# Mutating a minibinder against a streptococcal regulatory protein

The target is a putative regulatory protein from Streptococcus, or possibly one domain of it.

Target sequence: MLDYYLESDIIDQKILLAILLTEKELTMAAACSQTTLTALKIKQYLRQFNALFKGYLRIELIKSRIYCEVLNDKREAFFMTFLPYQIL

Starting binder, a 79-residue minibinder: PSLLQQLEMARAEVEQRAKELGVVHKRVKLAIVEARTVIKYVKETAGTGSKAKHDQLMRHFIENLEAAMKLVEAVHAAQ

Predicted structure:
């Protein structure tokens, strides 16, 4: 039978982060649609990402658009250390 | 048990199955979006990145896709 190896909210956070890293811009509506999360939950996760990855990644929500940028001198460290292994 | 009770039990079982399938769907979606992210990064750093580190990332997303496929196979085998 299915093995619930990870909590669903951790999986949701990993999906959201991966989408943000792939897209230059993402409207809140598109983020809700692609993740099936509420806007409130997405805002909570964005704050958590900014805190957890301070110094590596910056996420801003401006006029219902989400902008995500990995700092240029931190891209290798972020992708080798955090994305595949340790998002939360 | 009454007919109403029997219908409630069946509804609960259907809801549990749907929740289990939803977890598999989310795991597959995660594997796909992570693969896209890794591929984009490897392409963007093709001229400047380490081949060994690129190979490590590629192996990681392939392993994640394979793990997702095993979950799908397990769901099919349980039916």
């Amino acid at each position: 039978m299915l093995d619930y190896y990870l909590e669903s909210d951790i999986i949701d956070q990993k999906i959201l982060l991966a989408i943000l890293l792939t897209e230059k811009e993402l409207t809140m509506a598109a983020a809700c649609s692609q993740t099936t999360l509420t806007a409130l939950k997405i805002k909570q996760y964005l704050r958590q990402f900014n805190a957890l990855f301070k110094g590596y990644l910056r996420i801003e929500l401006i006029k219902s658009r989400i902008y995500c940028e990995v700092l240029n001198d931190k891209r290798e460290a972020f992708f080798m250390t955090f994305l595949p292994y340790q998002i939360l | 048990p009454s007919l109403l009770q029997q219908l409630e039990m069946a509804r609960a079982e259907v809801e549990q199955r749907a929740k289990e399938l939803g977890v598999v769907h989310k795991r597959v979606k995660l594997a796909i979006v992570e693969a896209r992210t890794v591929i984009k990064y490897v392409k963007e750093t093709a001229g400047t990145g380490s081949k060994a580190k690129h190979d490590q990332l590629m192996r990681h997303f392939i392993e994640n896709l394979e793990a997702a496929m095993k979950l799908v196979e397990a769901v099919h085998a349980a039916q």

The site is mostly helical. The binder's helix 2 lies along the target's Ser8 to Thr22 and reaches Arg75 and Phe79, while its helix 3 faces the target's Glu76 to Tyr85. All structures and outcomes here are computed, and none has been confirmed by experiment.

Every mutation is in the binder. Each variant is built on the template, the best design so far, and compared with it.

## R27K + L30Y

On helix 2, Arg27 grazes the target's Ile11, and Leu30 packs against the target's Ile11, Lys14 and Ile15. Is R27K + L30Y predicted to gain affinity?

Result: No, predicted affinity falls, and the template stays. The variant has no reliable pose, so its contacts are unknown. Tyrosine may be too bulky for leucine's place, but the two mutations cannot be separated.

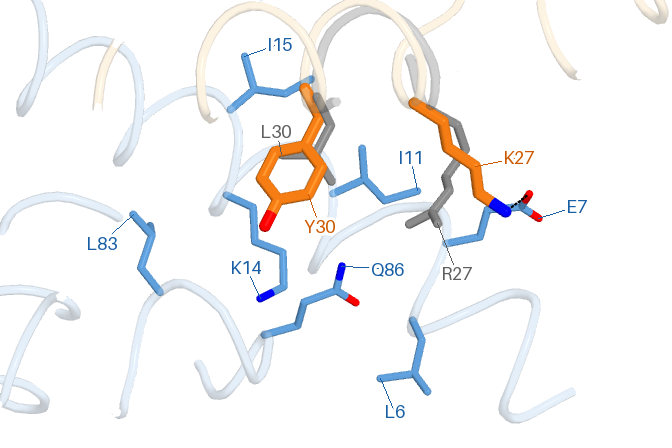
R27K and L30Y near the target's Glu7, Ile11, Lys14 and Ile15, with old side chains gray, new ones orange and target residues blue. In every panel, a dashed line is a polar contact in that particular model; the text counts only contacts that most of the models share.

## K53A

Lys53, on helix 3, packs against the target's Glu76 and Met80 and forms a salt bridge with Glu76. Should K53A retain, exceed or fall short of the template's binding?

Result: It far exceeds it in the prediction and becomes the template. Ala53 still touches both residues, and the binder's Leu57 now reaches the target's Phe79. A small side chain probably lets the helix settle better, outweighing the lost salt bridge.

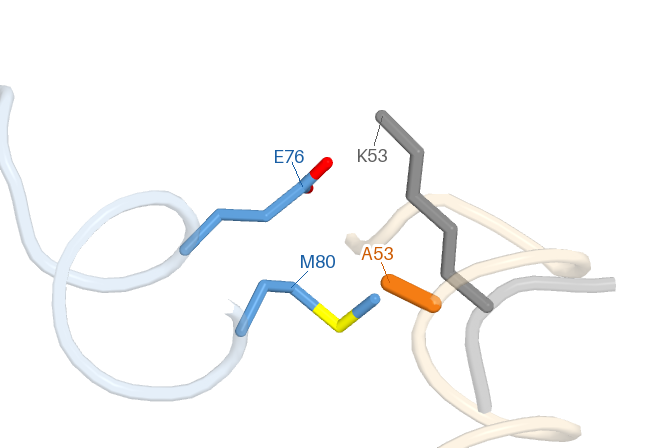
K53A with the target's Glu76 and Met80.

## K26D + Q56F

Lys26, on helix 2, hydrogen-bonds to the target's Ser8 and forms a salt bridge with its Asp12. Gln56, on helix 3, rests on the target's Met80. Would K26D + Q56F bind more weakly than the template, or more strongly?

Result: Much more weakly, by prediction, and no trustworthy pose emerges. Placing aspartate opposite the target's Asp12 plausibly turns attraction into repulsion, though Phe56 may share the blame.

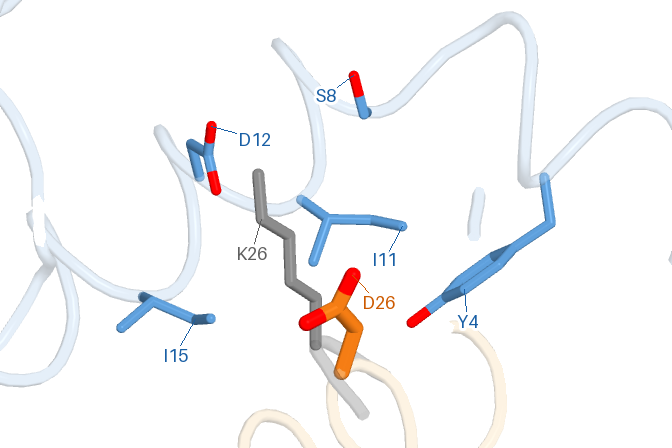
K26D with the target's Ser8, Ile11 and Asp12.

## K26M

The template still has Lys26 paired with the target's Ser8 and Asp12. Methionine has a similar length but no charge. Does K26M enhance predicted binding?

Result: No, it sharply reduces predicted binding. Met26 packs on the target's Ile11, but both polar links are gone. This single mutation suggests that lysine's charged tip matters more than its length.

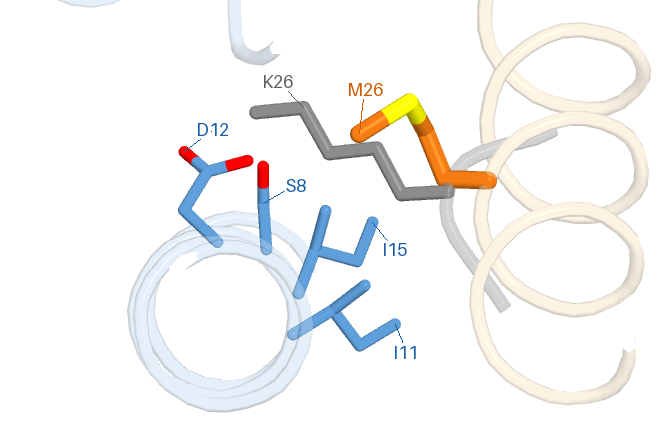
K26M with the target's Ser8, Ile11, Asp12 and Ile15.

## H60M

His60, on helix 3, packs on the target's Pro84 and hydrogen-bonds to its backbone. What happens to binding when the binder carries H60M?

Result: Predicted binding stays about level, so the template keeps histidine. Met60 packs on the target's Pro84 and Tyr85, and the binder's Lys19 meets the target's Tyr5. Either the hydrogen bond is worth little or the extra packing replaces it.

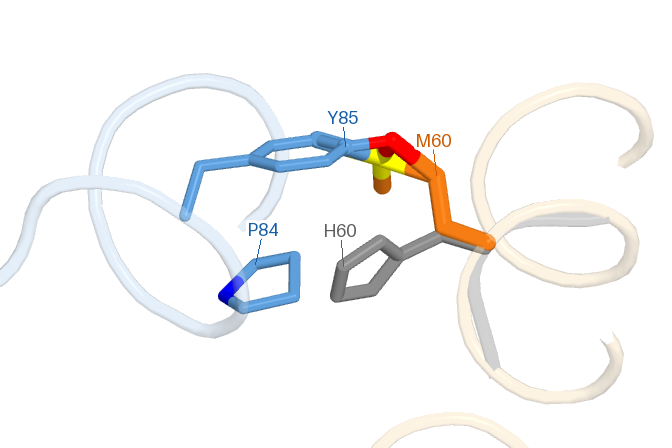
H60M with the target's Pro84 and Tyr85.

## V24T + E44V

Val24 lies in a loop and has no consistent contact with the target. Glu44, on helix 2, forms a salt bridge with the target's Arg75. Is V24T + E44V a gain in affinity?

Result: Yes, predicted affinity improves, and both mutations enter the template. Thr24 also lacks a consistent contact, Val44 only brushes Arg75, and the binder's Phe61 gains packing on the target's Leu83. The salt bridge seems dispensable, but neither mutation can be credited alone.

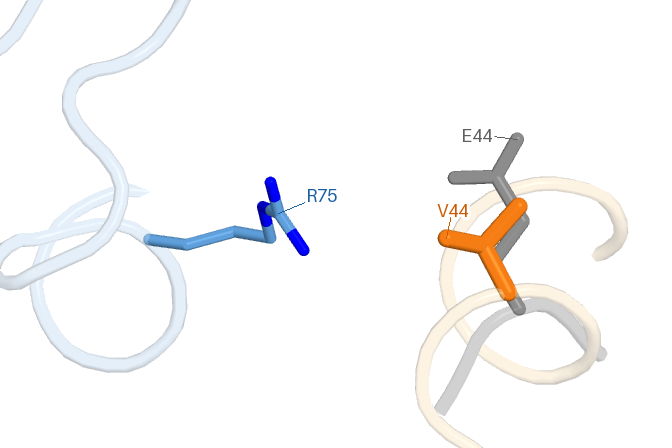
E44V with the target's Arg75.

## F61Y

Phe61, on helix 3, packs against the target's Leu83 and Pro84. Tyrosine adds a hydroxyl to its ring. Will F61Y match the template's binding, exceed it or fall short?

Result: It roughly matches it in the prediction, and phenylalanine stays. Tyr61 keeps Pro84 but loses Leu83. The hydroxyl finds no partner on the target and apparently adds nothing.

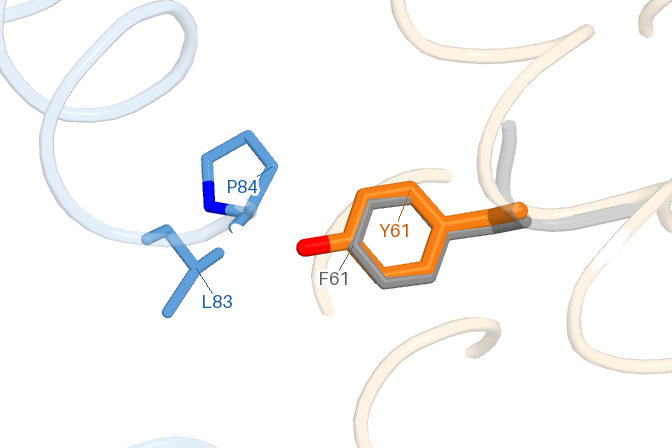
F61Y with the target's Leu83 and Pro84.

## L57F

Leu57, on helix 3, sits against a hydrophobic patch formed by the target's Phe79, Met80 and Pro84. Would L57F bind more weakly or more strongly?

Result: More weakly, the prediction says. Phe57 trades those partners for the target's Leu83. Helix 2 contacts shift too: the binder's Thr37 loses the target's Thr22 and Phe79, and its Tyr41 exchanges the target's Arg75 for Leu83. The larger ring probably disturbs how both helices sit.

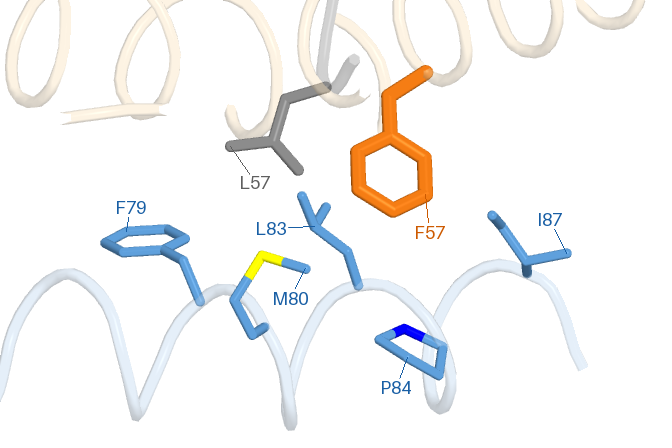
L57F with the target's Phe79, Met80, Leu83 and Pro84.

## L30M

In the current template, Leu30 on helix 2 packs against the target's Lys14 and Ile15. Does the L30M variant enhance binding?

Result: No, predicted binding drops steeply, and the variant cannot be placed with confidence. Methionine is also hydrophobic, so leucine's branched shape may be what counts, though there are no contacts to confirm this.

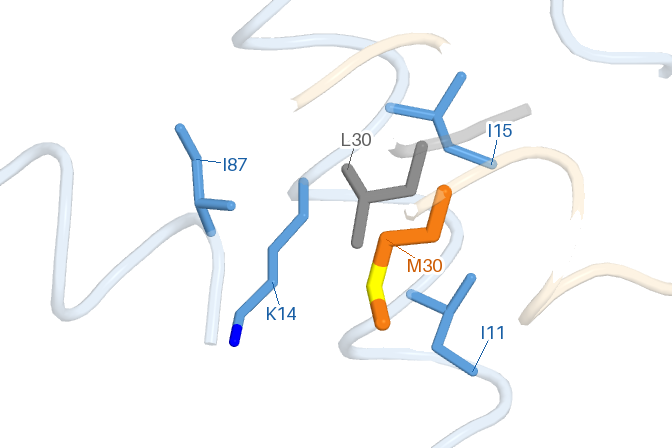
L30M with the target's Ile11, Lys14 and Ile15.

## R27H + K29I

On helix 2, Arg27 now forms a salt bridge with the target's Glu7 and packs on its Ile11. Lys29 packs on the target's Ile15 and hydrogen-bonds to the backbone of its Gln34. What happens to binding with R27H + K29I?

Result: Predicted binding deteriorates greatly. His27 and Ile29 keep the isoleucine contacts, but both polar links disappear. Either loss could be responsible.

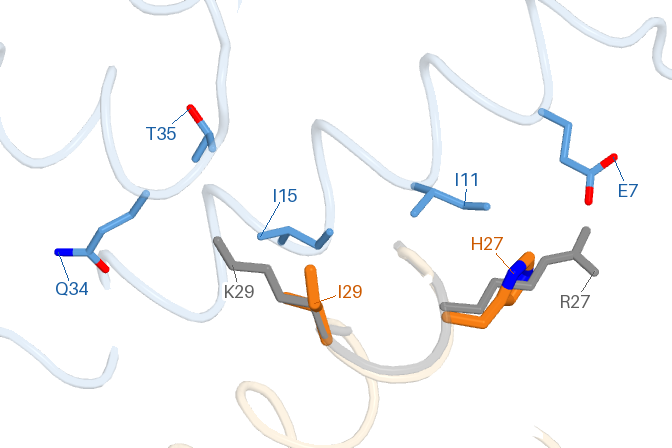
R27H and K29I with the target's Glu7, Ile11, Ile15 and Gln34.

## L57Y

We return to Leu57, which packs on the target's Phe79, Met80 and Pro84. Is L57Y a gain-of-affinity mutation?

Result: No, it lowers predicted affinity. Tyr57 keeps all three partners and even hydrogen-bonds to the backbone of Met80. However, the binder's Lys29 loses its bond to the target's Gln34, and its Thr37 again leaves the target's Thr22 and Phe79. As with phenylalanine, a ring here seems to unsettle helix 2.

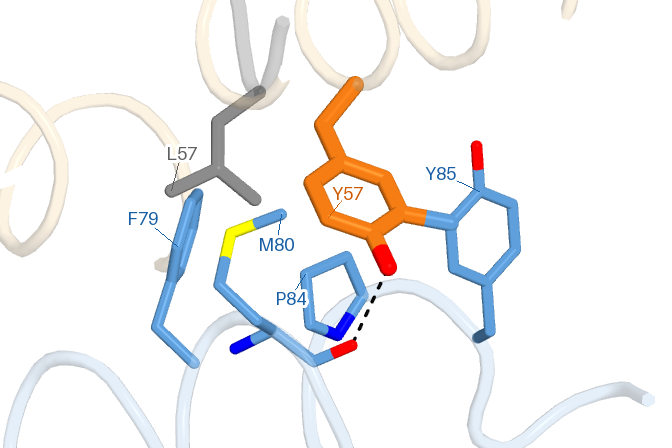
L57Y with the target's Phe79, Met80, Pro84 and Tyr85.

## E34R

Glu34, on helix 2, forms a salt bridge with the target's Lys14. Should E34R retain, exceed or fall short of the template's binding?

Result: It falls far short in the prediction and has no dependable pose. The likely reason is that arginine brings a bulky positive group up against the target's positive Lys14.

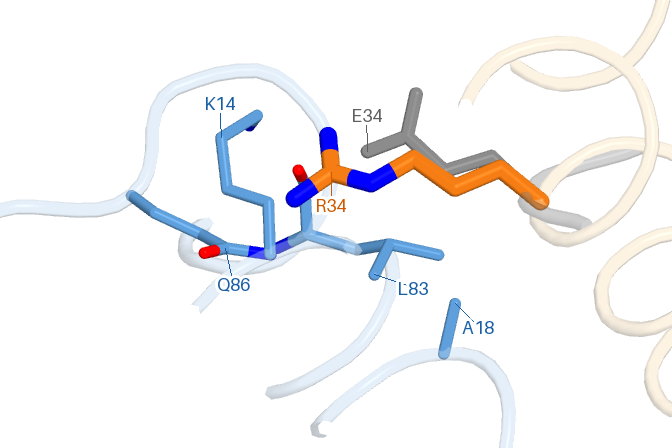
E34R, laid onto the template's pose, with the target's Lys14, Ala18, Leu83 and Gln86.

## Y41W + L57F

Tyr41, on helix 2, packs against the target's Arg75 and Phe79, and Leu57 against its Phe79, Met80 and Pro84. Would Y41W + L57F bind more weakly or more strongly?

Result: More weakly, as computed. Trp41 keeps only Phe79, while Phe57 keeps all of leucine's partners. The binder's Thr37 and Lys40 both lose their hydrogen bonds to the target's Thr22. L57F alone was already unfavorable, so tryptophan evidently does not rescue it, and its own effect is unclear.

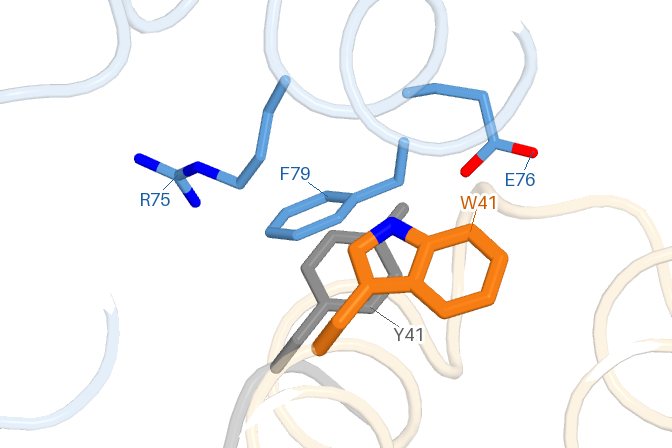
Y41W with the target's Arg75, Glu76 and Phe79.

## E34I

Glu34 remains paired with the target's Lys14 in the template. Isoleucine is uncharged and hydrophobic. Does E34I enhance binding?

Result: No, it reduces predicted binding, though less than arginine does. Ile34 just grazes the target's Ala18, and the binder's Leu30 picks up the target's Leu88. Together, the two variants suggest that removing the salt bridge is costly and reversing the charge is costlier.

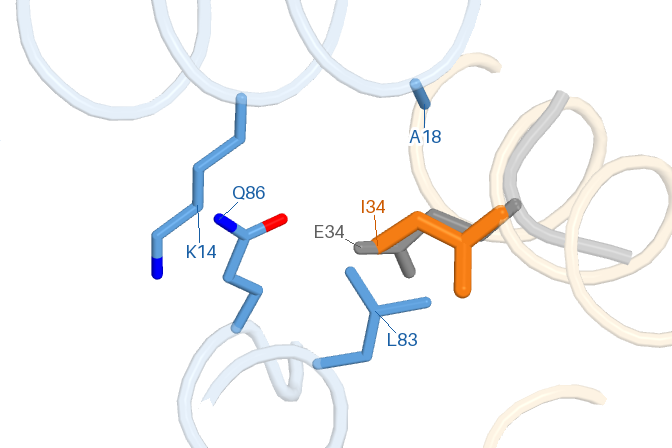
E34I with the target's Lys14, Ala18, Leu83 and Gln86.

## T37A

Thr37, on helix 2, hydrogen-bonds to the target's Thr22 and Ala18 backbone, and packs on its Leu21 and Phe79. What happens to binding when the binder carries T37A?

Result: Predicted binding improves, and this variant becomes the template. Ala37 makes only a hydrogen bond from its own backbone to Thr22, so the contacts do not explain the gain. Alanine favors helices more than threonine does and may fit more easily here. Thr37's lost contacts in the position 57 variants were therefore perhaps a symptom of poor fit rather than its cause.

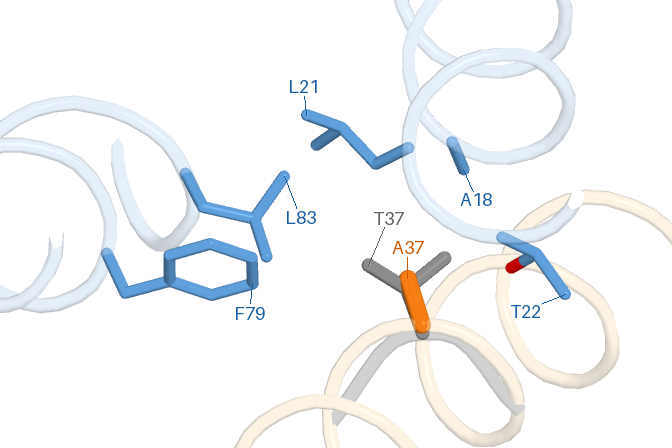
T37A with the target's Ala18, Leu21, Thr22 and Phe79.

## L30F

Leu30 still packs on the target's Lys14 and Ile15. Is L30F predicted to raise affinity?

Result: No, predicted affinity falls sharply. Phe30 touches the same residues, but the binder's Phe61 loses the target's Leu83. That small change hardly explains so large a drop. With the methionine and tyrosine variants, it suggests a space closely fitted to leucine.

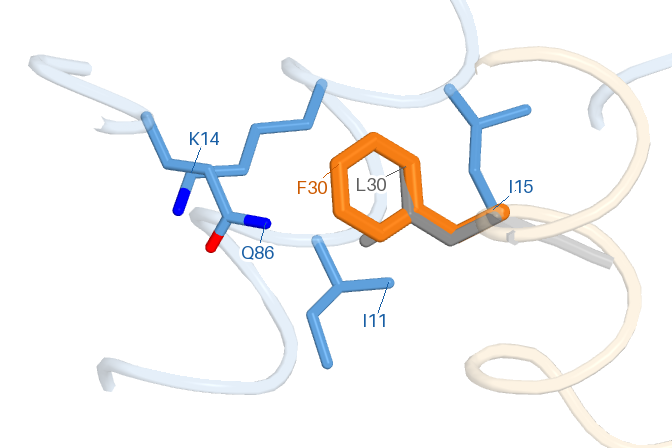
L30F with the target's Ile11, Lys14 and Ile15.

## A37T + A53K

Ala37 bonds through its backbone to the target's Thr22, and Ala53 packs on the target's Glu76 and Met80. These mutations restore the starting residues. Will A37T + A53K retain, exceed or fall short of the template's binding?

Result: Predicted binding falls far short. Thr37 regains its bond to the target's Ala18 and hydrophobic packing nearby, and Lys53 regains its salt bridge, but the binder's Val33 loses the target's Ile19. This agrees with the separate alanine variants: these positions seem to prefer small size over extra contacts.

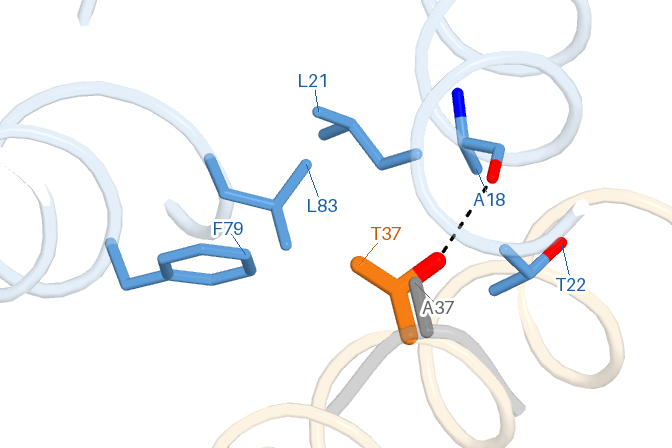
A37T with the target's Ala18, Leu21, Thr22, Phe79 and Leu83.

## R27Q

Arg27, on helix 2, pairs with the target's Glu7 and packs on its Ile11. Would R27Q bind more weakly or more strongly?

Result: Neither, as predicted binding is roughly equal, and arginine stays. Gln27 keeps Ile11 without the salt bridge, and the binder's Tyr41 gains the target's Glu76. The bridge appears optional, which casts suspicion on K29I in the earlier pair, although histidine was never tested alone.

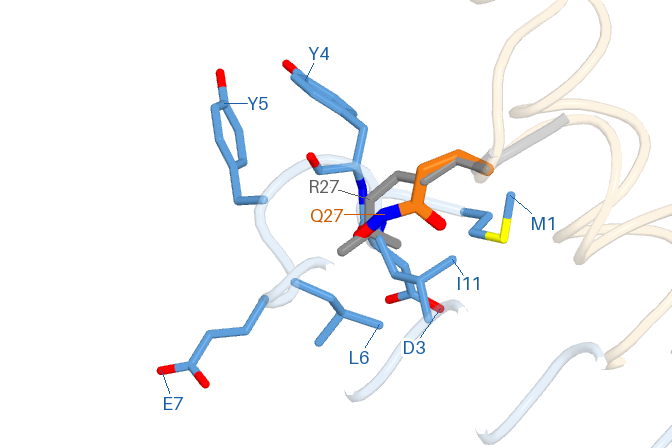
R27Q with the target's Tyr4, Glu7 and Ile11.

## The best design and what the target wants

The best design carries V24T + T37A + E44V + K53A. Its interface is modelled with confidence, and it is predicted to bind far better than the starting binder.

Final sequence: PSLLQQLEMARAEVEQRAKELGVTHKRVKLAIVEARAVIKYVKVTAGTGSKAAHDQLMRHFIENLEAAMKLVEAVHAAQ

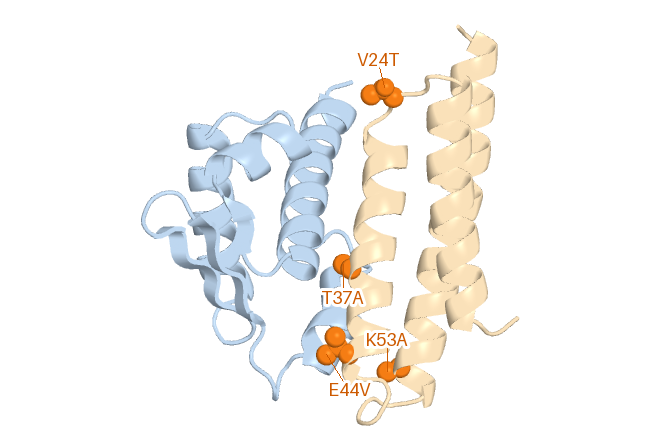
The whole final complex, with the target pale blue, the binder pale orange and side chains that differ from the start as orange spheres.

On the binder's helix 2, the predictions favor two charged anchors: Lys26 facing the target's Ser8 and Asp12, and Glu34 facing its Lys14. Between them, they favor Leu30 against the target's Lys14 and Ile15. Lys29 is probably worth keeping, though it was only changed in a pair. Val33, Lys40 and Tyr41 complete this face.

On helix 3, they favor Leu57 on the target's Phe79 and Met80, with an aromatic residue at binder position 61 beside the target's Pro84. They favor alanine at binder positions 37 and, especially, 53, even at the cost of polar contacts. The binder tolerates glutamine at 27 and methionine at 60, and Thr24 and Val44 are supported only together.

The predictions argue against neutralizing or reversing the charges at binder positions 26 and 34, putting methionine or a ring at 30, putting a ring at 57, and restoring the larger side chains at 37 and 53.